# Antibody substitutions against a Bacillales EthD domain-containing protein

The starting design was an antibody Fv seated on a largely helical face of an EthD domain-containing protein from Bacillales. Nothing here was measured; every structure and outcome is a prediction.

Target: MAKMVIMYEEPKDKEKFDEHYFNVHVPLGRNIPNIIKDSVHRVVGSQNTQLNLYLITILEFENMEKLQKAFASPEAKLAEEDGQNFFQYLEKPPIISIID

Starting design: VH: QVQLVQSGSELKKPGASVKVSCKASGYITQLYSMNWVRQAPGQGLEWMGWINMNTGKPTYAQGFTGRFVFSLDTSVSTAYLQISSLKAEDTAVYYCARSLAFEVGDDVWVLGMDVWGQGTTVTVSS VL: DIQMTQSPSTLSASVGDRVTITCRASQSIDDDLAWYQQKPGKAPKLLIYKADTLDSGVPSRFSGSGSGTEFTLTISSLQPDDFATYYCQQFDDFPFTFGQGTKLEIK

This is the structural model for those sequences.
Amino acid sequence: MAKMVIMYEEPKDKEKFDEHYFNVHVPLGRNIPNIIKDSVHRVVGSQNTQLNLYLITILEFENMEKLQKAFASPEAKLAEEDGQNFFQYLEKPPIISIID
Amino acid sequence: QVQLVQSGSELKKPGASVKVSCKASGYITQLYSMNWVRQAPGQGLEWMGWINMNTGKPTYAQGFTGRFVFSLDTSVSTAYLQISSLKAEDTAVYYCARSLAFEVGDDVWVLGMDVWGQGTTVTVSS
Amino acid sequence: DIQMTQSPSTLSASVGDRVTITCRASQSIDDDLAWYQQKPGKAPKLLIYKADTLDSGVPSRFSGSGSGTEFTLTISSLQPDDFATYYCQQFDDFPFTFGQGTKLEIK
């Protein structure tokens, strides 16, 4: 089991971020091979952090090998490049972690 | 969509300095590192090192730890290569090229260098 | 440093030929290998990464294989546009070394 966790802090423009993210970016991400489950979670509270967390996306893979293959895919590169279309609505880039 | 545009060719004398720029047109996420590659006339490609686009931390190949400095200006999406105390042997084409990279523990996952600058010819006349 | 040795150094071939270029690493690099094509006066172009994955827009006549210490780039039916110099590069450990290149010439 391997997961990619993508955490966004509160956007400058929540409405425009949400519109692009859910209508354009999430569909692009779903084209990435080897994803067995994807989920998007709105953050309802945080403690003991200076981060103003807003939204967390989790991509689940069978194992690290499958995640690494997905990372290398043309589909992942397209989704990553789509970031240029909504990062203007963010104060900071997302925090990206790989977990088991 | 992403293009890397390098500064123009330079003609220099031994002992001078040169600063080559590499500007990204379009957005580069912080999952990329900017590589510098040297190609002397009629020779192959030589990896000089890279600079992490997120942290600004440079890593140099062994032969490039002295007179060569990588730097980054994120406000204008530009990476720089500075060469000091130029020697005739520094005559080469210098390329910048991005690679997607992710640090995993002590390892780094690196894909190939998928976007290259057009190259900057530095000529050092003896 | 991991040394990358390409063979042959020069290869002469005709349009339509199947050609194979090899790259050997001085130690195991798993599949952390890329192939590049370079034409005179131009920047290299990525063809293949992770030993066998074609970059976007690369013609399907190109393929890569291998793992560990021995890797091949194959062009299944050579076209006029394919006459160039080819380089491998490893991404397993710093410094990320290139092979010395293979020049593919028209016979």
């Amino acid at each position: 089991m391997a997961k990619m966790v993508i955490m966004y802090e509160e956007p400058k423009d929540k409405e425009k971020f949400d519109e692009h993210y859910f209508n354009v970016h999430v569909p692009l991400g779903r084209n990435i091979p080897n994803i067995i489950k994807d989920s998007v979670h709105r953050v309802v509270g945080s403690q003991n952090t200076q981060l103003n967390l807003y939204l967390i996306t989790i991509l689940e893979f069978e194992n690290m090998e499958k995640l690494q293959k997905a990372f290398a895919s043309p589909e992942a590169k397209l989704a990553e490049e789509d970031g240029q279309n909504f990062f203007q609505y963010l104060e900071k880039p997302p925090i990206i972690s790989i977990i088991d | 969509q992403v293009q890397l545009v390098q500064s123009g060719s330079e003609l220099k004398k031994p002992g001078a300095s040169v600063k080559v720029s590499c500007k990204a047109s379009g957005y580069i996420t912080q999952l990329y590192s900017m590589n510098w590659v040297r190609q002397a006339p009629g020779q192959g490609l030589e990896w000089m090192g890279w600079i992490n686009m997120n942290t600004g931390k440079p890593t140099y190949a062994q032969g490039f730890t002295g007179r060569f400095v990588f730097s980054l200006d994120t406000s204008v999406s530009t990476a720089y290569l500075q060469i000091s105390s130029l020697k005739a042997e520094d005559t080469a084409v210098y390329y910048c090229a991005r690679s997607l990279a992710f640090e995993v523990g002590d390892d780094v996952w690196v894909l190939g260098m998928d976007v290259w600058g057009q190259g900057t010819t530095v000529t050092v006349s003896s | 440093d991991i040394q990358m040795t390409q063979s042959p150094s020069t290869l002469s071939a005709s349009v339509g030929d199947r050609v194979t270029i090899t790259c050997r690493a001085s130690q195991s690099i798993d599949d952390d290998l890329a192939w590049y094509q370079q034409k005179p006066g131009k920047a290299p172009k990525l063809l293949i990464y992770k030993a066998d994955t074609l970059d976007s827009g690369v013609p399907s006549r190109f393929s890569g294989s291998g793992s560990g210490t021995e890797f091949t780039l194959t062009i299944s039916s050579l076209q006029p546009d394919d006459f160039a110099t080819y380089y491998c590069q490893q991404f397993d450990d710093f410094p990320f070394t290139f092979g010395q290149g293979t020049k593919l010439e028209i016979k």

HC and LC mark the binder's heavy and light chains, and unmarked residues are the target's. Numbering is sequential along each chain.

CDR-H3 covered a hydrophobic patch around Phe71 and Ile98, while CDR-H1 lay across Glu80, Gln84 and Phe87. The light chain met Ala72, and aspartates from both chains paired with Lys77.

## HC Leu111 to Tyr, HC Asp114 to Glu

In CDR-H3, HC Leu111 touched Phe71 and Ala72, and HC Asp114 formed a salt bridge with Lys77. Tyrosine and glutamate made the binder far inferior in predicted binding. No reliable pose emerged, leaving the cause uncertain.

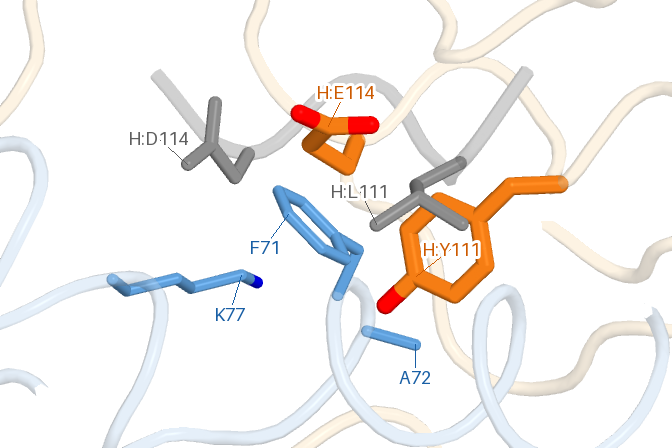
HC Leu111 to Tyr and HC Asp114 to Glu, old side chains gray and new orange, with the target's Phe71, Ala72 and Lys77 blue. Each close-up shows one of several predicted models, with close polar atoms joined by dashes; the description keeps to bonds found in a majority of the models.

## HC Leu111 to Ser, HC Asp114 to Gly

Calculations indicated that shrinking the same pair to serine and glycine strongly disfavored complex formation. Neither held a contact and the binder shifted, probably for want of the packing and salt bridge.

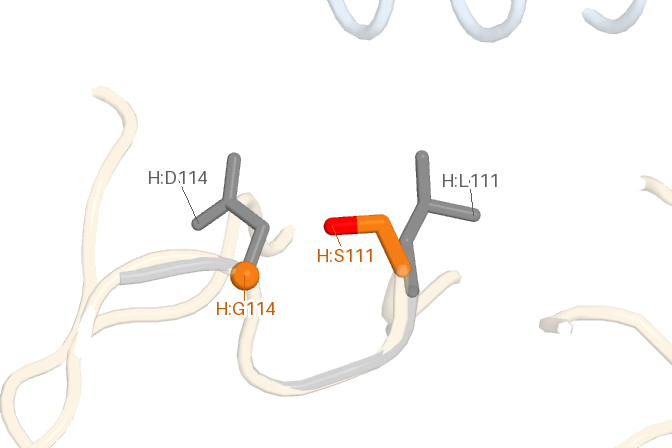
HC Leu111 to Ser and HC Asp114 to Gly, with the old binder overlaid on the new pose.

## HC Val104 to Ala

HC Val104, in CDR-H3, only grazed Ile98. Alanine weakened predicted binding. It made no lasting contact and HC Trp109 left Leu67, suggesting that valine supported nearby packing.

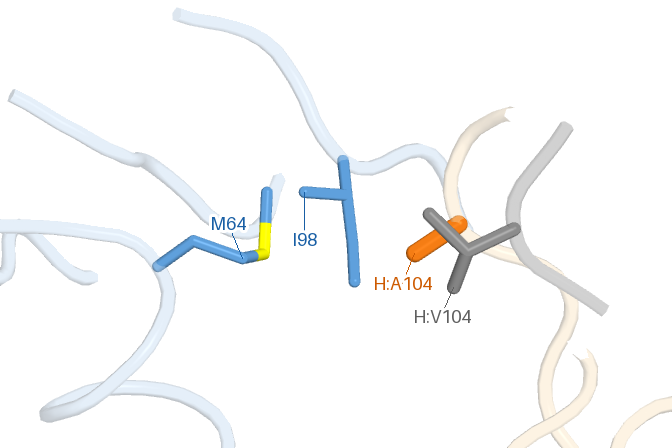
HC Val104 to Ala, beside Met64 and Ile98.

## HC Tyr27 to Ile, HC Gln30 to Met

In CDR-H1, HC Tyr27 rested on Gln84 and Phe87, and HC Gln30 on Pro93. With isoleucine and methionine, the modelled complex stayed about as stable, and neither was kept. Isoleucine preserved tyrosine's contacts and added Gln88, while methionine moved to Pro94 and Ile96, apparently an even trade.

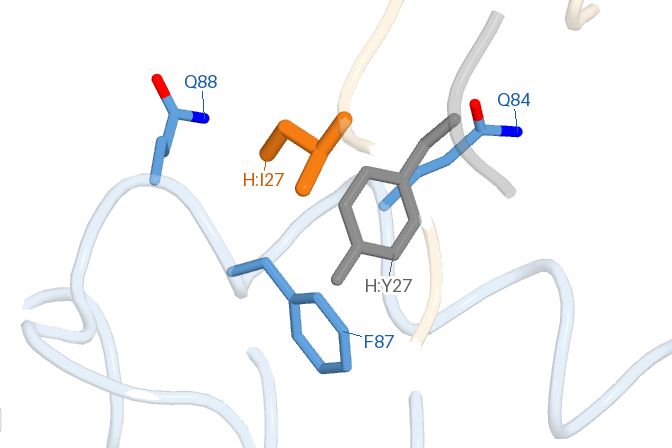
HC Tyr27 to Ile, beside Gln84, Phe87 and Gln88.

## HC Tyr27 to Pro, HC Phe102 to Asp

This variant replaced the same tyrosine along with HC Phe102, which lay against Phe71, Ile96 and Ile98. The predicted interface became far weaker, with no dependable pose. Burying a charge among hydrophobic residues is costly, though proline may also have distorted CDR-H1.

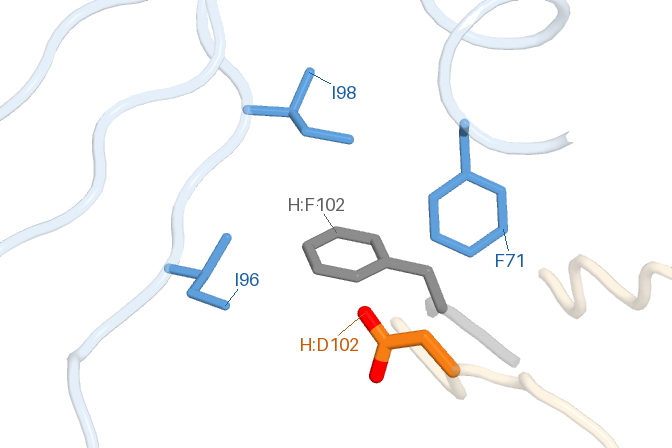
HC Phe102 to Asp, overlaid on the earlier pose beside Phe71, Ile96 and Ile98.

## HC Ala101 to Leu, LC Tyr49 to Ile

HC Ala101 brushed Phe71, while the framework residue LC Tyr49 touched Ala72 and hydrogen-bonded to its backbone. The binding prediction was a loss. Leucine found no stable partner, isoleucine kept only the packing, and the pose moved. The missing hydroxyl or leucine's bulk could have been responsible.

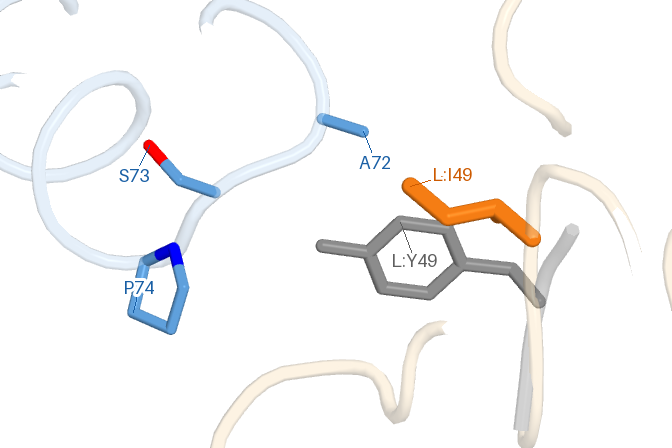
LC Tyr49 to Ile, beside Ala72, Ser73 and Pro74.

## HC Trp109 to Phe, HC Leu111 to Gln

HC Trp109 spanned Met64, Leu67, Gln68, Phe71 and Ile98, with HC Leu111 on Phe71 and Ala72. The variant was predicted to be inferior to the working design. Glutamine bonded to the Gln68 backbone, but phenylalanine reached only Met64 and Gln68. Both left Phe71, plausibly outweighing the new bond.

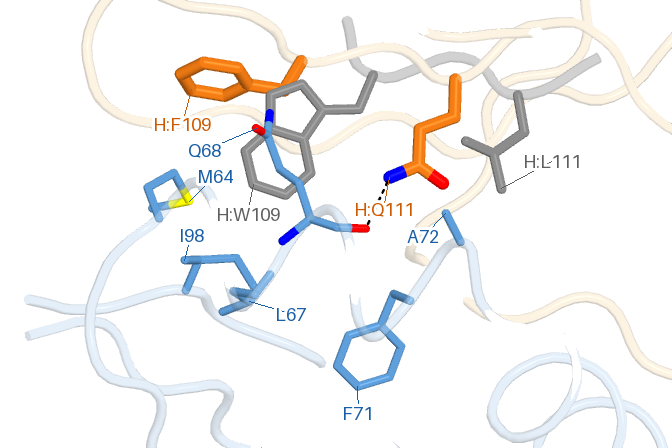
HC Trp109 to Phe and HC Leu111 to Gln, beside Met64, Gln68, Phe71 and Ala72.

## LC Tyr49 to Trp

The tyrosine bonded to Ala72 was next replaced alone. Calculations indicated that tryptophan disfavored complex formation. It lay against Lys69 and Ala72 in a shifted pose. Like isoleucine, it lacked the backbone bond, suggesting that this bond mattered.

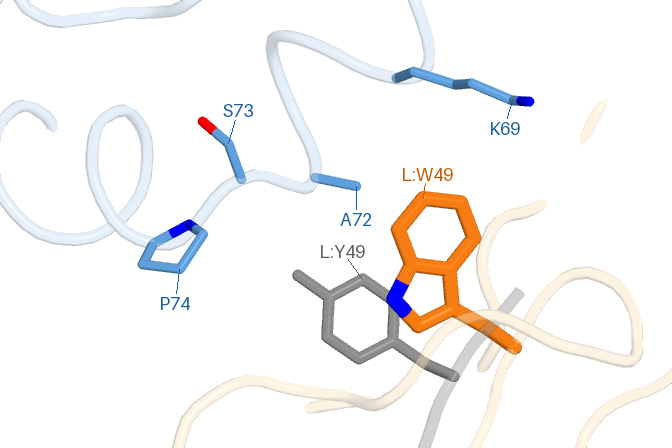
LC Tyr49 to Trp, beside Lys69, Ala72 and Pro74.

## HC Val104 to Ile, HC Trp109 to Phe

HC Val104 skimmed Ile98, beside the patch under HC Trp109. The substitutions weakened predicted binding. Isoleucine reached Met64, but phenylalanine held only Gln68, again pointing to a need for the broader ring.

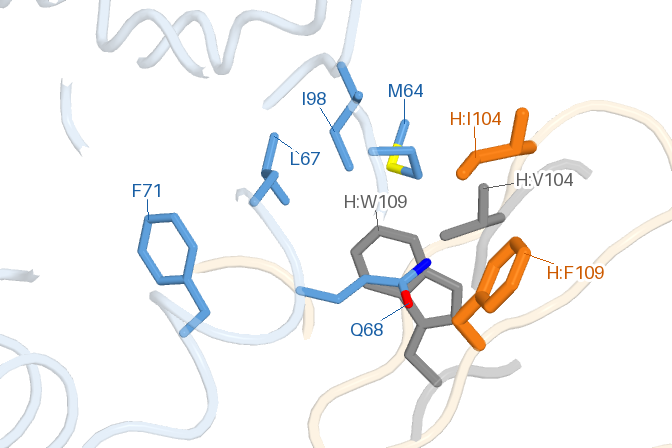
HC Val104 to Ile and HC Trp109 to Phe, beside Met64, Gln68 and Ile98.

## HC Leu111 to Asn, LC Thr53 to Ile

HC Leu111 sat on Phe71 and Ala72, whereas LC Thr53, in CDR-L2, had no regular partner. With these substitutions the modelled complex strengthened, and they became the first to enter the working design. Asparagine kept the packing and hydrogen-bonded to the Phe71 backbone, while isoleucine added nonpolar contact with Ala72. Either could explain the gain.

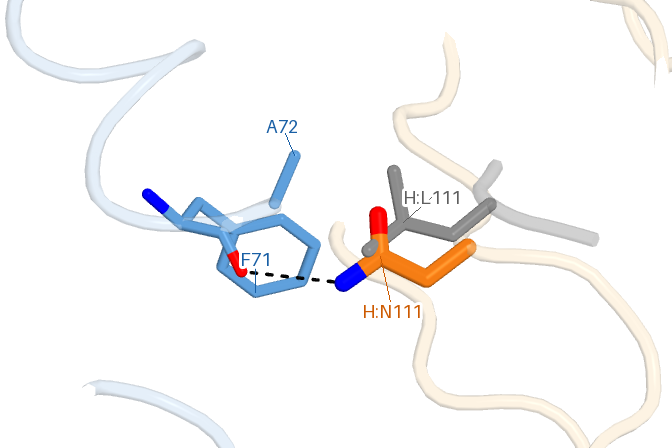
HC Leu111 to Asn, beside Phe71 and Ala72.

## HC Thr29 to His, HC Tyr32 to Ile

Both original CDR-H1 residues touched and hydrogen-bonded to Glu80. The predicted interface became neither clearly stronger nor weaker, and the working design stood. Histidine kept its bond while isoleucine lost contact, so the tyrosine seemed dispensable in this pairing.

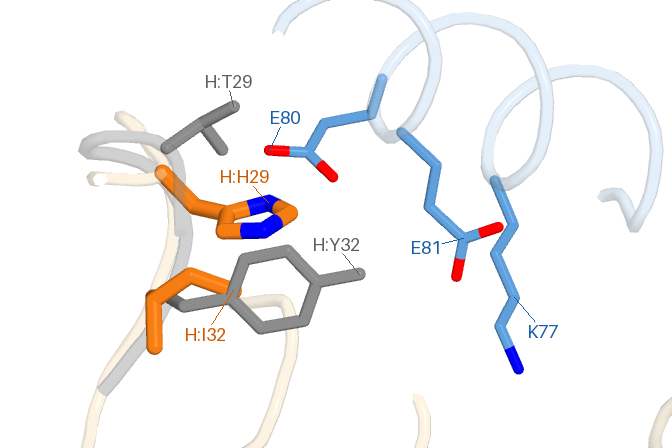
HC Thr29 to His and HC Tyr32 to Ile, beside Lys77, Glu80 and Glu81.

## HC Asn111 to Thr

HC Asn111 touched Phe71 and Ala72 and bonded to the Phe71 backbone. Threonine made the binder far inferior in predicted binding. It retained only Ala72, and the pose shifted. The shorter, branched side chain probably could not reach that backbone.

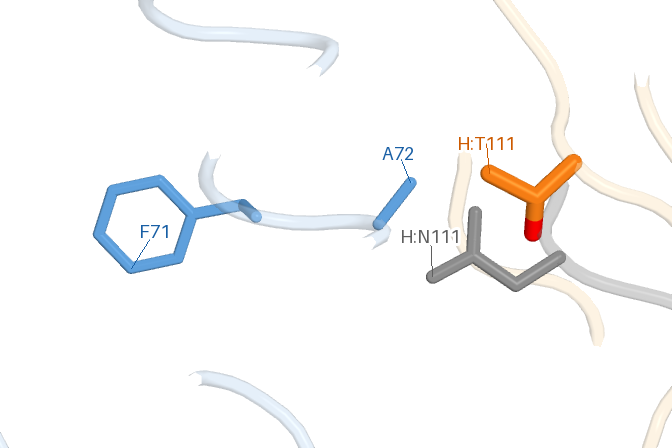
HC Asn111 to Thr, beside Phe71 and Ala72.

## HC Asn111 to Met

Calculations indicated that methionine in place of the same asparagine disfavored complex formation. It touched Phe71 and Ala72 without the hydrogen bond, suggesting that packing supplied only part of asparagine's value.

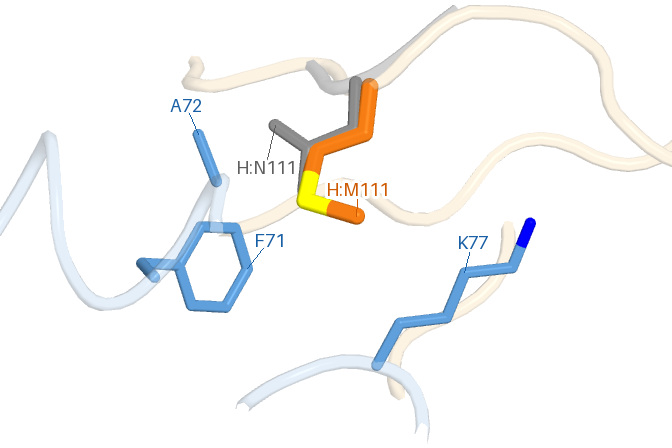
HC Asn111 to Met, beside Phe71, Ala72 and Lys77.

## HC Ile28 to Met

HC Ile28, in CDR-H1, made no consistent target contact. Methionine left predicted binding essentially unchanged and was not kept. It found no partner either, which probably explained the tolerance.

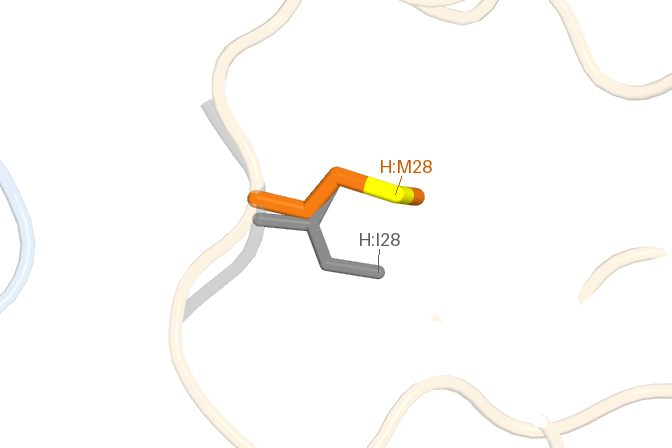
HC Ile28 to Met, with no target residue near enough to draw.

## HC Phe102 to Leu, HC Asp107 to Glu

In CDR-H3, HC Phe102 covered Phe71, Ile96 and Ile98, while HC Asp107 had no settled contact. The binding prediction was a gain, and both substitutions were carried forward. Leucine kept Phe71 and Ile98, and glutamate remained unengaged. HC Val104 settled onto Ile98 as HC Trp109 left it, and HC Tyr32 lost its Glu80 bond. Repacking may have helped, but neither substitution was tested alone.

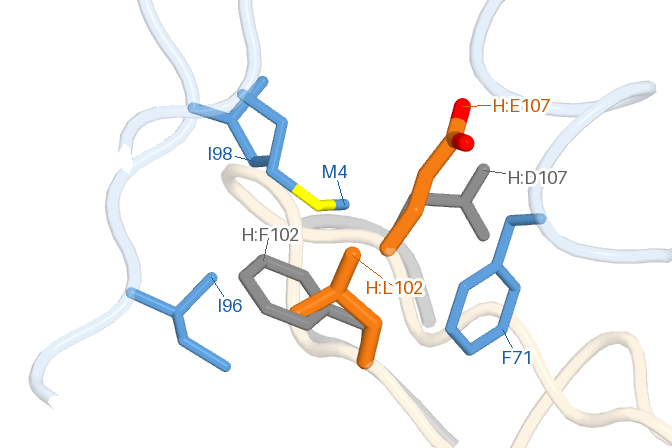
HC Phe102 to Leu and HC Asp107 to Glu, with Met4, Phe71, Ile96 and Ile98.

## HC Thr29 to Tyr

By now HC Thr29 rested on Phe87. Tyrosine strengthened predicted binding and joined the working design, although it made no persistent contact itself. HC Ile28 moved onto Gly83 and Phe87, and the HC Tyr27 backbone bonded to Gln84, while other CDR-H1 contacts lapsed. The benefit was probably indirect, through rearrangement of the loop.

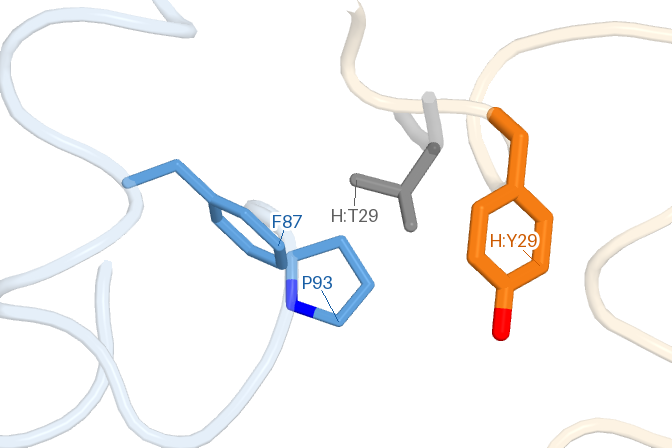
HC Thr29 to Tyr, with Phe87 and Pro93.

## HC Leu31 to Gln, HC Trp109 to Ile

HC Leu31 touched Pro94, and HC Trp109 covered Met64, Leu67, Gln68 and Phe71. With these substitutions the modelled complex weakened greatly. Glutamine only skimmed the target, and isoleucine gave up Met64 and Leu67. Lost hydrophobic packing at either site was the likely cost.

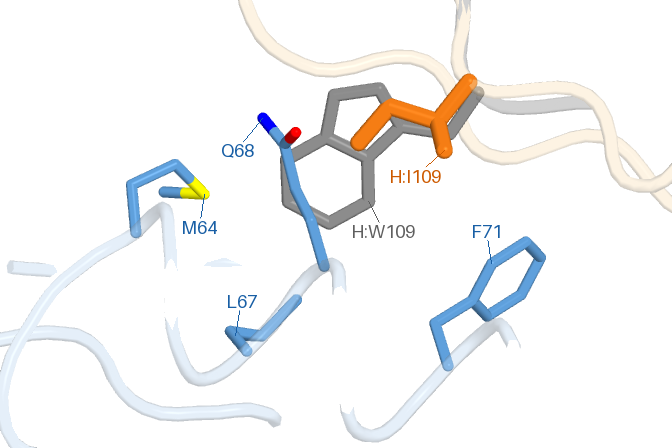
HC Trp109 to Ile, beside Met64, Leu67, Gln68 and Phe71.

## HC Asn54 to Leu, HC Arg98 to Ser

HC Asn54, in CDR-H2, grazed Pro93. HC Arg98, originally paired with Glu81, now sat near the similarly charged Lys77. The predicted interface became weaker. Leucine settled on Pro93 and serine removed the repulsion, but HC Tyr32 lost its restored Glu80 bond and LC Ile53 left Ala72 and Pro74. Those losses may have outweighed the local gains.

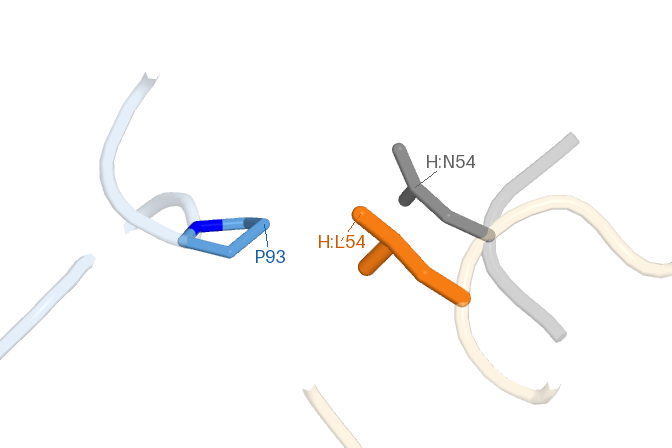
HC Asn54 to Leu, beside Pro93.

## The final design and what the target wants

The best design combined HC Thr29 to Tyr, HC Phe102 to Leu, HC Asp107 to Glu, HC Leu111 to Asn and LC Thr53 to Ile. Its predicted binding was far better than the starting design's, with a confidently modelled interface.

Final design: VH: QVQLVQSGSELKKPGASVKVSCKASGYIYQLYSMNWVRQAPGQGLEWMGWINMNTGKPTYAQGFTGRFVFSLDTSVSTAYLQISSLKAEDTAVYYCARSLALEVGDEVWVNGMDVWGQGTTVTVSS VL: DIQMTQSPSTLSASVGDRVTITCRASQSIDDDLAWYQQKPGKAPKLLIYKADILDSGVPSRFSGSGSGTEFTLTISSLQPDDFATYYCQQFDDFPFTFGQGTKLEIK

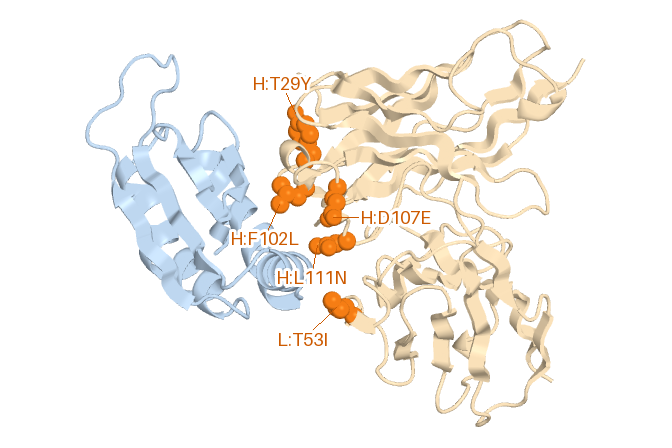
The final complex, target pale blue and binder pale orange, with substituted side chains as orange spheres.

The predictions favored hydrophobic cover around Phe71: tryptophan at HC 109, leucine at HC 102 and valine at HC 104. Beside that patch they favored hydrogen bonds to the target backbone, from HC Asn111 to Phe71 and from LC Tyr49 to Ala72, with nonpolar LC Ile53 alongside. The best model also kept HC Asp114 and LC Asp55 against Lys77, and CDR-H1 across Glu80, Gln84 and Phe87, where HC Tyr29 seemed to help indirectly.

The predictions argued against shrinking HC Val104 or giving up either backbone bond. On the less certain evidence of paired substitutions, they also discouraged a smaller residue at HC 109, a charge at HC 102, and replacing HC Asp114 or HC Arg98.